Interface edits in a minibinder against a DUF192 domain-containing protein

The target is a DUF192 domain-containing protein from Actinomyces, modelled with this sequence: MSAQKDGAGNGGSPSVKTPTWAPTGAPPEVLVVDGRVTDVPLWRARKRKERNTGLLGTDGLHGALWIESCNWIHTFGMRYDIDVVYINRRGLVVAVTTAARRRLGAPRFSAHSVIEMEAGHAALAGIREGSTCRATKHD

The starting design is a 63-residue minibinder: DNNEYGVLSEEQQDMLKDIFRQALEMGMTLEIIAQATQMFFTRHGIENPDIQKIIDLFKEVLQ

Predicted complex (target, then binder):
């Protein structure tokens, strides 16, 4: 569809819109919501350091981050607000919240993993409580 | 991201106190508050935090 016009740099520093621990370039996966393959790029945080770092050091995210083995988040150190999608072992969304910066979340023992997105972007992707989410390779 | 032997910057101290206030408001037990504190240190790469300083910060919040 229409190309997104690149925004101007932030006073001479480039904006970081991908996880700081990920290889440069597009991730190999996209998000699937309710069986529908989306165009949302999907990073997976699997290693302990990746899961702990999350989106720290970024100015936003062009996509979604699936953090494995996670049921508890906080936003201390984040630069922007996020949607947090709590997912059980079967890929069912059990809760969707929006977390402002500097907020402590509660542990959610029914969740097995979380997806983080920029605030408002979970709804744009069609994610709501009761949705299913999966990852699939883009190619 | 750079380690400094568990020394908390003024900003990190302020964030940790804010975590304590929010945890207490949510009614978290001391065990859960300790887990939230550890999660904060791990996420921010803080190793070997000064336990007495953490206790002092928590006491400041309780006042």
């Amino acid at each position: 569809m229409s190309a997104q016009k690149d925004g101007a740099g932030n006073g001479g520093s480039p904006s970081v819109k991908t996880p700081t621990w990920a290889p440069t370039g597009a991730p190999p996966e996209v998000l699937v919501v309710d069986g529908r393959v989306t165009d949302v790029p999907l990073w997976r945080a699997r290693k302990r350091k990746e899961r702990n770092t999350g989106l720290l050091g970024t100015d936003g995210l062009h996509g979604a981050l699936w953090i494995e083995s996670c049921n508890w988040i906080h936003t201390f150190g984040m630069r922007y607000d996020i949607d947090v999608v709590y997912i059980n072992r079967r890929g069912l969304v059990v809760a969707v919240t929006t977390a402002a910066r500097r907020r402590l979340g509660a542990p959610r023992f029914s969740a097995h993993s979380v997806i983080e997105m920029e605030a408002g972007h979970a709804a744009l992707a069609g994610i709501r409580e009761g949705s299913t989410c999966r990852a699939t390779k883009h190619d | 991201d750079n380690n400094e032997y568990g020394v908390l910057s003024e900003e990190q101290q302020d964030m940790l106190k804010d975590i304590f206030r929010q945890a207490l408001e949510m009614g978290m037990t001391l065990e859960i508050i300790a887990q939230a504190t550890q999660m904060f240190f791990t996420r921010h790469g803080i190793e070997n935090p000064d336990i007495q300083k953490i206790i002092d910060l928590f006491k400041e919040v309780l006042q």

All structures and outcomes described here are computational predictions, and none has been confirmed by experiment.

The first candidate carries M15E in helix 1 of the binder, where the methionine rests against target F76. It underperforms the starting design in silico, and the start remains the parent, the design on which further edits are made. No reliable binding arrangement is predicted, so the contacts of E15 are unknown. A plausible reason is that a charged carboxylate is costly to bury against an aromatic ring that suits nonpolar methionine.

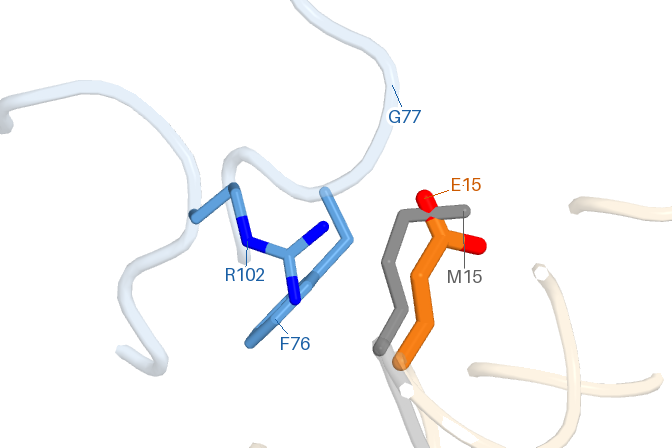
Binder edit M15E near target F76, G77 and R102, with the old side chain in gray, the new one in orange and target residues in blue. These views use one predicted model apiece and draw its polar contacts as dashes; only those that persist from model to model count as bonds in the text.

I19G removes a branched side chain one turn further along helix 1, which also lies against target F76. This candidate underperforms the parent by a wide margin and is dropped. Its placement on the target is uncertain. Glycine probably leaves a gap beside the ring, and its flexibility may also destabilize the helix.

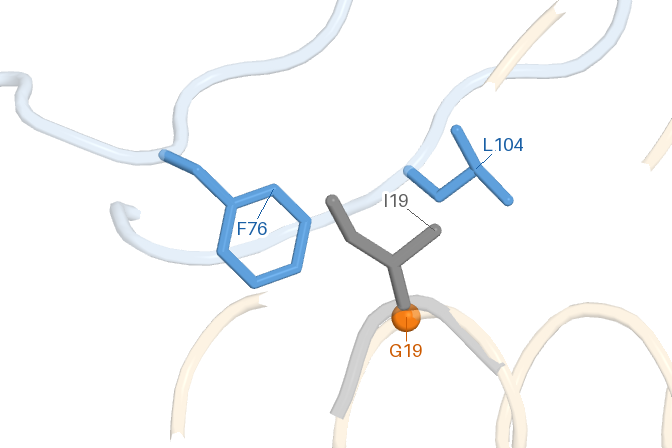
Binder edit I19G, with the variant superimposed on the parent's pose, beside target F76 and L104.

In helix 2, H44F replaces a binder histidine that forms a hydrogen bond with the backbone of target F76. The candidate strongly outperforms the parent in silico and takes its place. F44 gives up the hydrogen bond and instead packs against target F76 and G77. This stretch of target loop appears to reward a nonpolar ring more than it rewards the polar contact made by histidine.

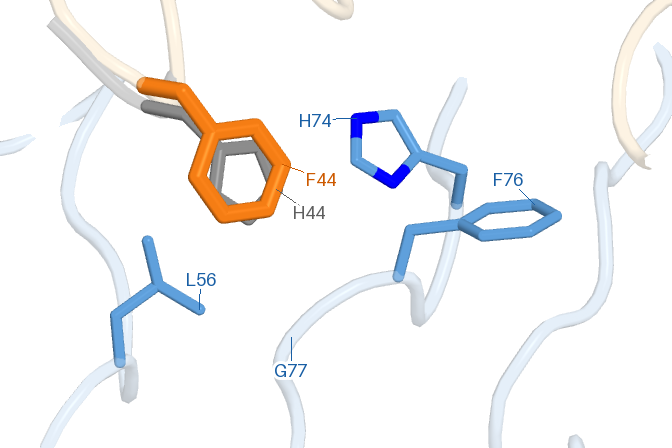
Binder edit H44F among target L56, H74, F76 and G77.

I19M+I32L changes both helices of the H44F parent, in which binder I19 contacts target F76 and binder I32 contacts target W72. The pair outperforms the parent, and both edits are carried forward. M19 touches target L104 as well as F76, L32 stays on target W72, and binder F40 regains a contact with target F76 that the parent lacks. The longer, unbranched methionine may help by spanning two target loops, but the gain cannot be assigned to either edit alone.

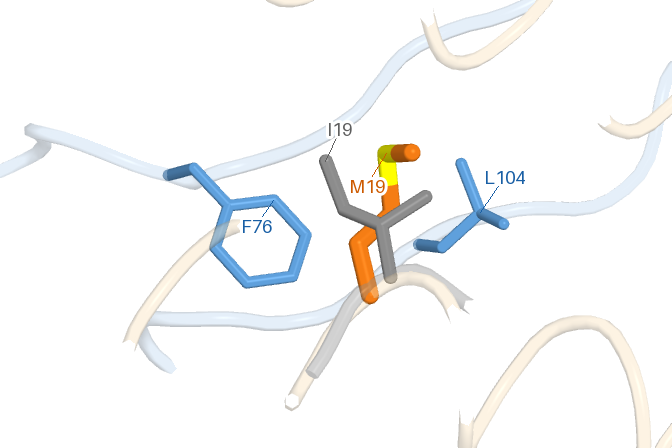
Binder edit I19M beside target F76 and L104.

The next edit is R43N. In the parent, binder R43 hydrogen-bonds to the backbone of target N52 and H74 and lies along target L56 and H74. In silico, the candidate underperforms, so arginine stays. N43 keeps the bond to the N52 backbone and both packs against and hydrogen-bonds to H74, but it no longer reaches L56, and binder F44 loses its contact with target F76. Asparagine may be too short to cover the same surface, even though it finds polar partners.

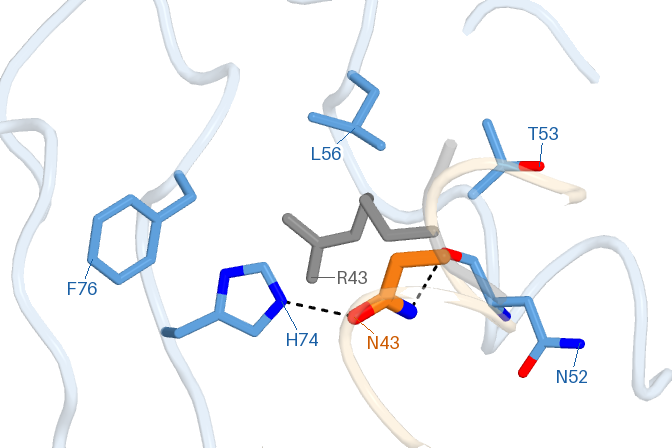
Binder edit R43N with target N52, T53, L56, H74 and F76.

F40M exchanges a ring on binder helix 2, which sits against target F76, for a flexible nonpolar chain. The result underperforms the parent and is not kept. M40 still contacts F76, so a lost partner does not explain the difference. The broad, rigid phenylalanine ring probably fits its aromatic neighbour more closely than methionine does.

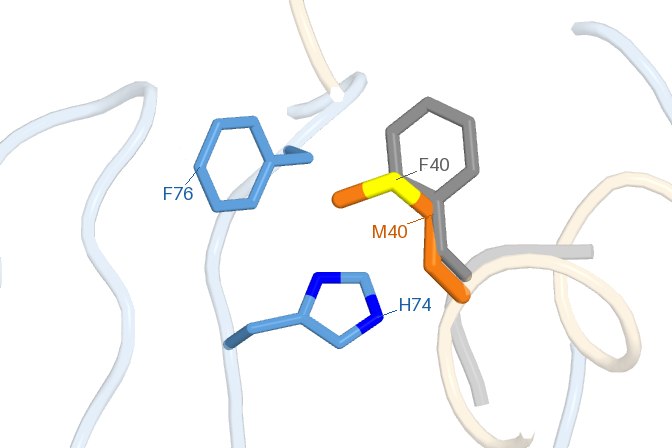
Binder edit F40M next to target H74 and F76.

T42D places a negative charge where the binder's threonine touches N52, a residue in a target helix. This candidate outperforms the parent in silico and becomes the new parent, carrying I19M+I32L+T42D+H44F. D42 rests against N52 as threonine did, with no new hydrogen bond or salt bridge, so the contacts leave the gain unexplained. One possibility is longer-range attraction to the lysines and arginines that precede N52 in the target sequence.

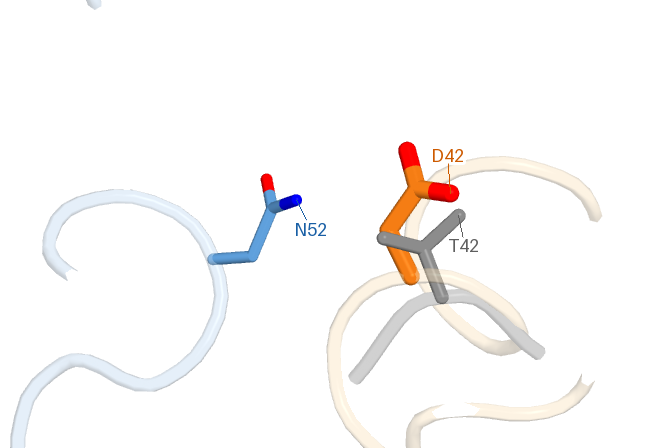
Binder edit T42D beside target N52.

D18N+R43V removes two charges from the binder. D18 touches target F76 and forms a salt bridge with target R102, while R43 in this parent bonds to the backbone of target N52 and lies against target L56 and H74. The candidate underperforms severely and is discarded. The prediction yields no dependable complex from which to read contacts. Asparagine cannot form the salt bridge, and valine has neither the reach nor the hydrogen-bonding groups of arginine. Either loss could matter, and their shares cannot be separated.

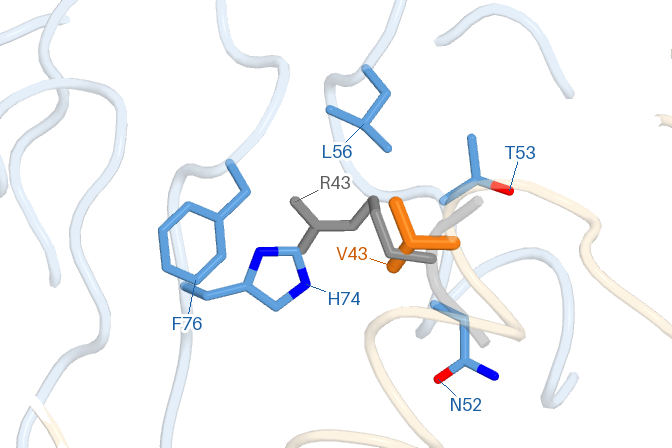
Binder edit R43V, from D18N+R43V, with target N52, T53, L56, H74 and F76.

R43H puts an imidazole ring in place of the binder arginine that spans target N52, L56 and H74. It underperforms the parent, which is retained. H43 keeps the packing against L56 and H74 and the bond to the N52 backbone, and it adds a bond to the backbone of target F76. However, binder M39 loses touch with target I73. The extra hydrogen bond does not appear to compensate, perhaps because the compact, mostly neutral ring lacks arginine's charge and shifts the neighbouring packing.

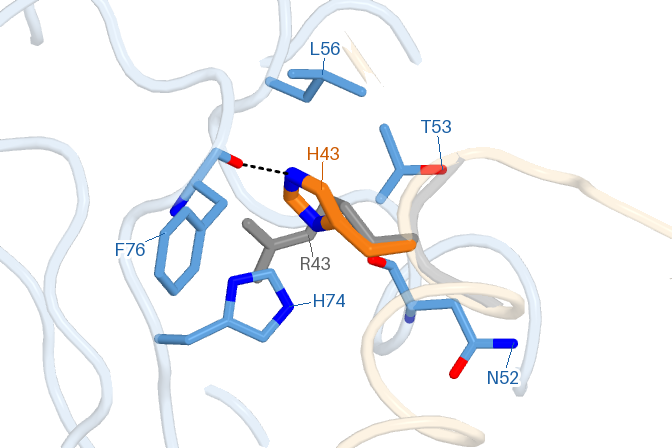
Binder edit R43H among target N52, T53, L56, H74 and F76.

R43N is now tested on the parent that includes T42D, again replacing the arginine that contacts target N52, L56 and H74. Here it underperforms by a large margin in silico and is set aside. As before, N43 bonds to the N52 backbone and to H74, packs against H74 and misses L56. Other contacts also disappear: binder A36 with target L104, binder M39 with target I73, and binder F44 with target L56. These losses along helix 2 suggest that arginine helps seat the whole helix, and that the cost of an edit depends on the surrounding sequence.

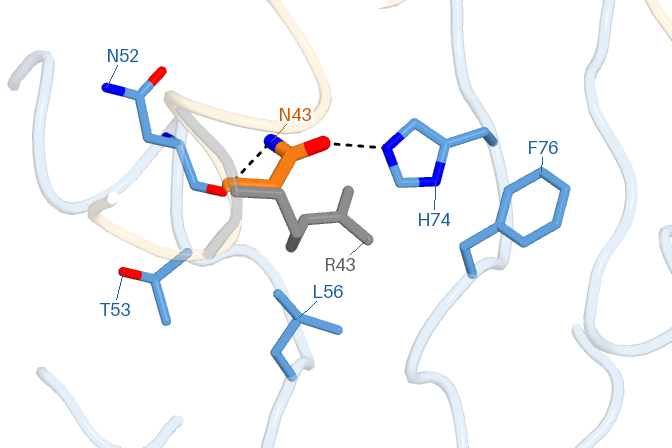
Binder edit R43N in the D42-containing parent, with target N52, T53, L56, H74 and F76.

M19L alters the binder methionine that bridges target F76 and L104. The candidate performs on a par with the parent, so M19 is kept. L19 reaches both of the same target residues. Considered alongside I19G, this suggests that the position needs nonpolar bulk but has no particular need for methionine's sulfur.

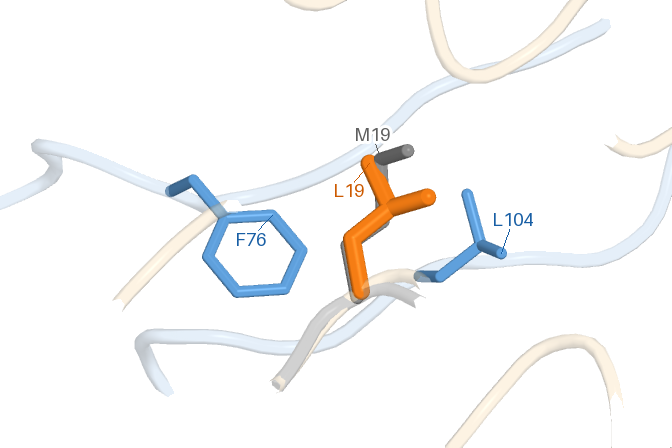
Binder edit M19L next to target F76 and L104.

D14E adds a methylene group to an acidic side chain on binder helix 1 that forms a salt bridge with target R102. In silico performance is essentially unchanged, and the parent stands. E14 makes only marginal contact with R102. The salt bridge from position 14 therefore seems to contribute little, possibly because binder D18 also pairs with that arginine.

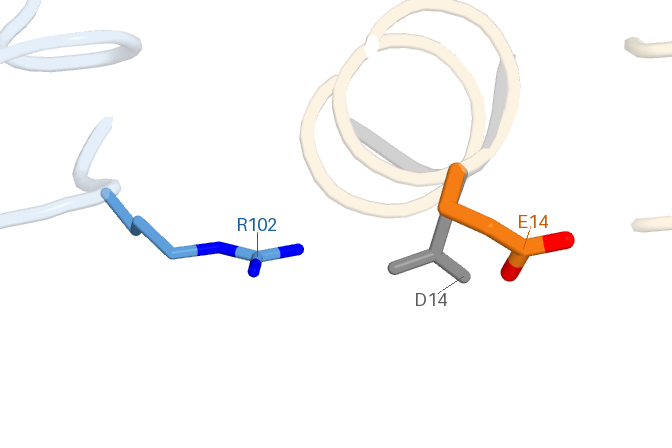
Binder edit D14E beside target R102.

R43I+F44V changes adjacent binder residues. R43 contacts target N52, L56 and H74, and F44 lies against target L56, F76 and G77. The candidate greatly underperforms the parent and is not carried forward. It cannot be positioned on the target with confidence. Both replacements are shorter and branch near the backbone, so they probably leave this patch poorly covered, and isoleucine offers no side-chain hydrogen bond. The effect of either edit alone is unresolved.

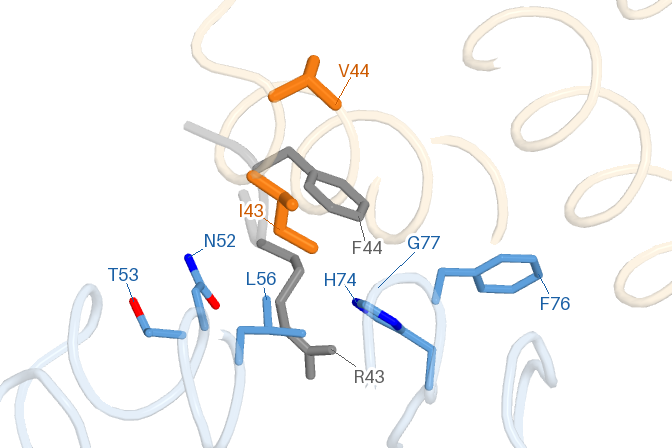
Binder edits R43I+F44V with target N52, T53, L56, H74, F76 and G77.

R43Q substitutes a fairly long, neutral amide for the binder arginine that bonds to the backbone of target N52 and rests on target L56 and H74. It underperforms heavily in silico, leaving the parent in place. Q43 preserves the packing against L56 and H74 and hydrogen-bonds to H74, but the N52 bond is gone, and binder M39 again separates from target I73. Since asparagine and histidine keep the N52 bond and still underperform, arginine's advantage probably lies in combining length, positive charge and hydrogen bonding.

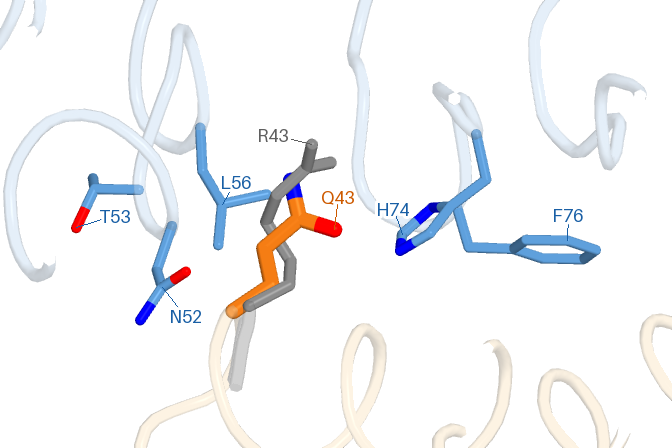
Binder edit R43Q near target N52, T53, L56, H74 and F76.

With F40N, a small polar side chain replaces the binder ring that contacts target F76. The candidate underperforms the parent by a wide margin and is dropped. No trustworthy arrangement of the two chains emerges. The larger loss than with F40M, although on a different parent, fits a site that needs nonpolar bulk and is best served by a ring.

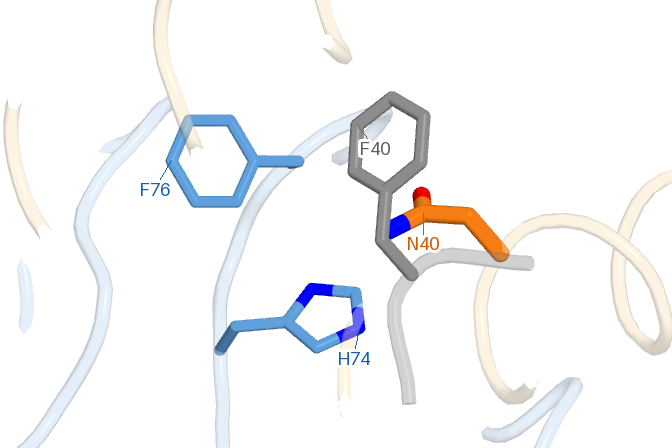
Binder edit F40N beside target H74 and F76.

Q22F introduces an aromatic ring on binder helix 1, where glutamine hydrogen-bonds to the backbone of target R102 and L104 and leans on target R103. In silico, this candidate strongly underperforms, and Q22 is retained. F22 still touches R103, but both backbone bonds are lost. Binder M15 gains a contact with target R102, while binder D14 loses its salt bridge to that residue. Because weakening the D14 contact has little effect in D14E, the likelier cause is that phenylalanine leaves polar groups on the target backbone without a partner.

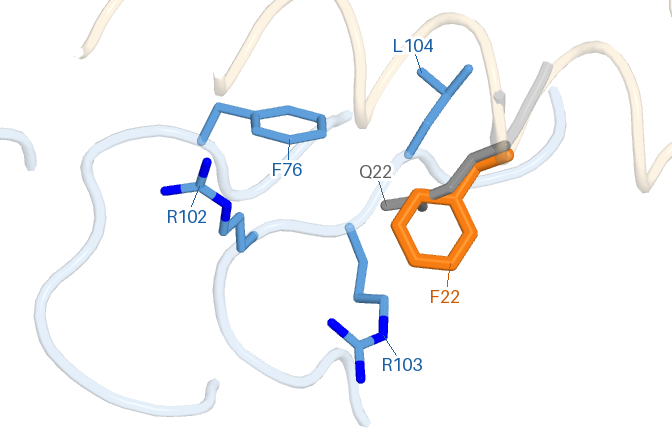
Binder edit Q22F with target F76, R102, R103 and L104.

The best design of the series carries I19M+I32L+T42D+H44F. It far outperforms the starting design in silico, and its interface is predicted with confidence. Its sequence is: DNNEYGVLSEEQQDMLKDMFRQALEMGMTLELIAQATQMFFDRFGIENPDIQKIIDLFKEVLQ

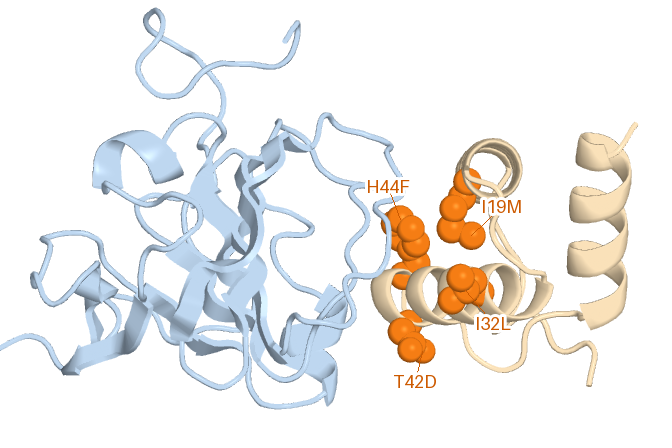
The final complex, with the target in pale blue, the binder in pale orange and the side chains that differ from the start as orange spheres.

Overall, the predictions favor a binder that covers the target's nonpolar loop residues, especially F76, with hydrophobic side chains from both helices. On the binder, position 15 prefers methionine to glutamate, position 19 accepts methionine or leucine, and positions 40 and 44 do best with phenylalanine among the residues tried. H44F gives the largest improvement of any step. Binder M28, L32, Q35, A36 and M39 surround target W72 in the modelled complex, although none of these positions is tested alone.

Around this core, the predictions favor specific polar side chains. Binder Q22 supplies an amide to the backbone of target R102 and L104, and binder R43, which reaches target N52, L56 and H74, outperforms every replacement tried. Aspartate is preferred to threonine at binder position 42, for uncertain reasons. Binder D14 and D18 pair with target R102, with position 14 tolerating glutamate and the importance of D18 not isolated. For predicted binding, the edits to avoid are those that put small or polar residues in the hydrophobic positions around target F76, replace the amide of binder Q22 with a nonpolar ring, or exchange binder R43 for a shorter side chain.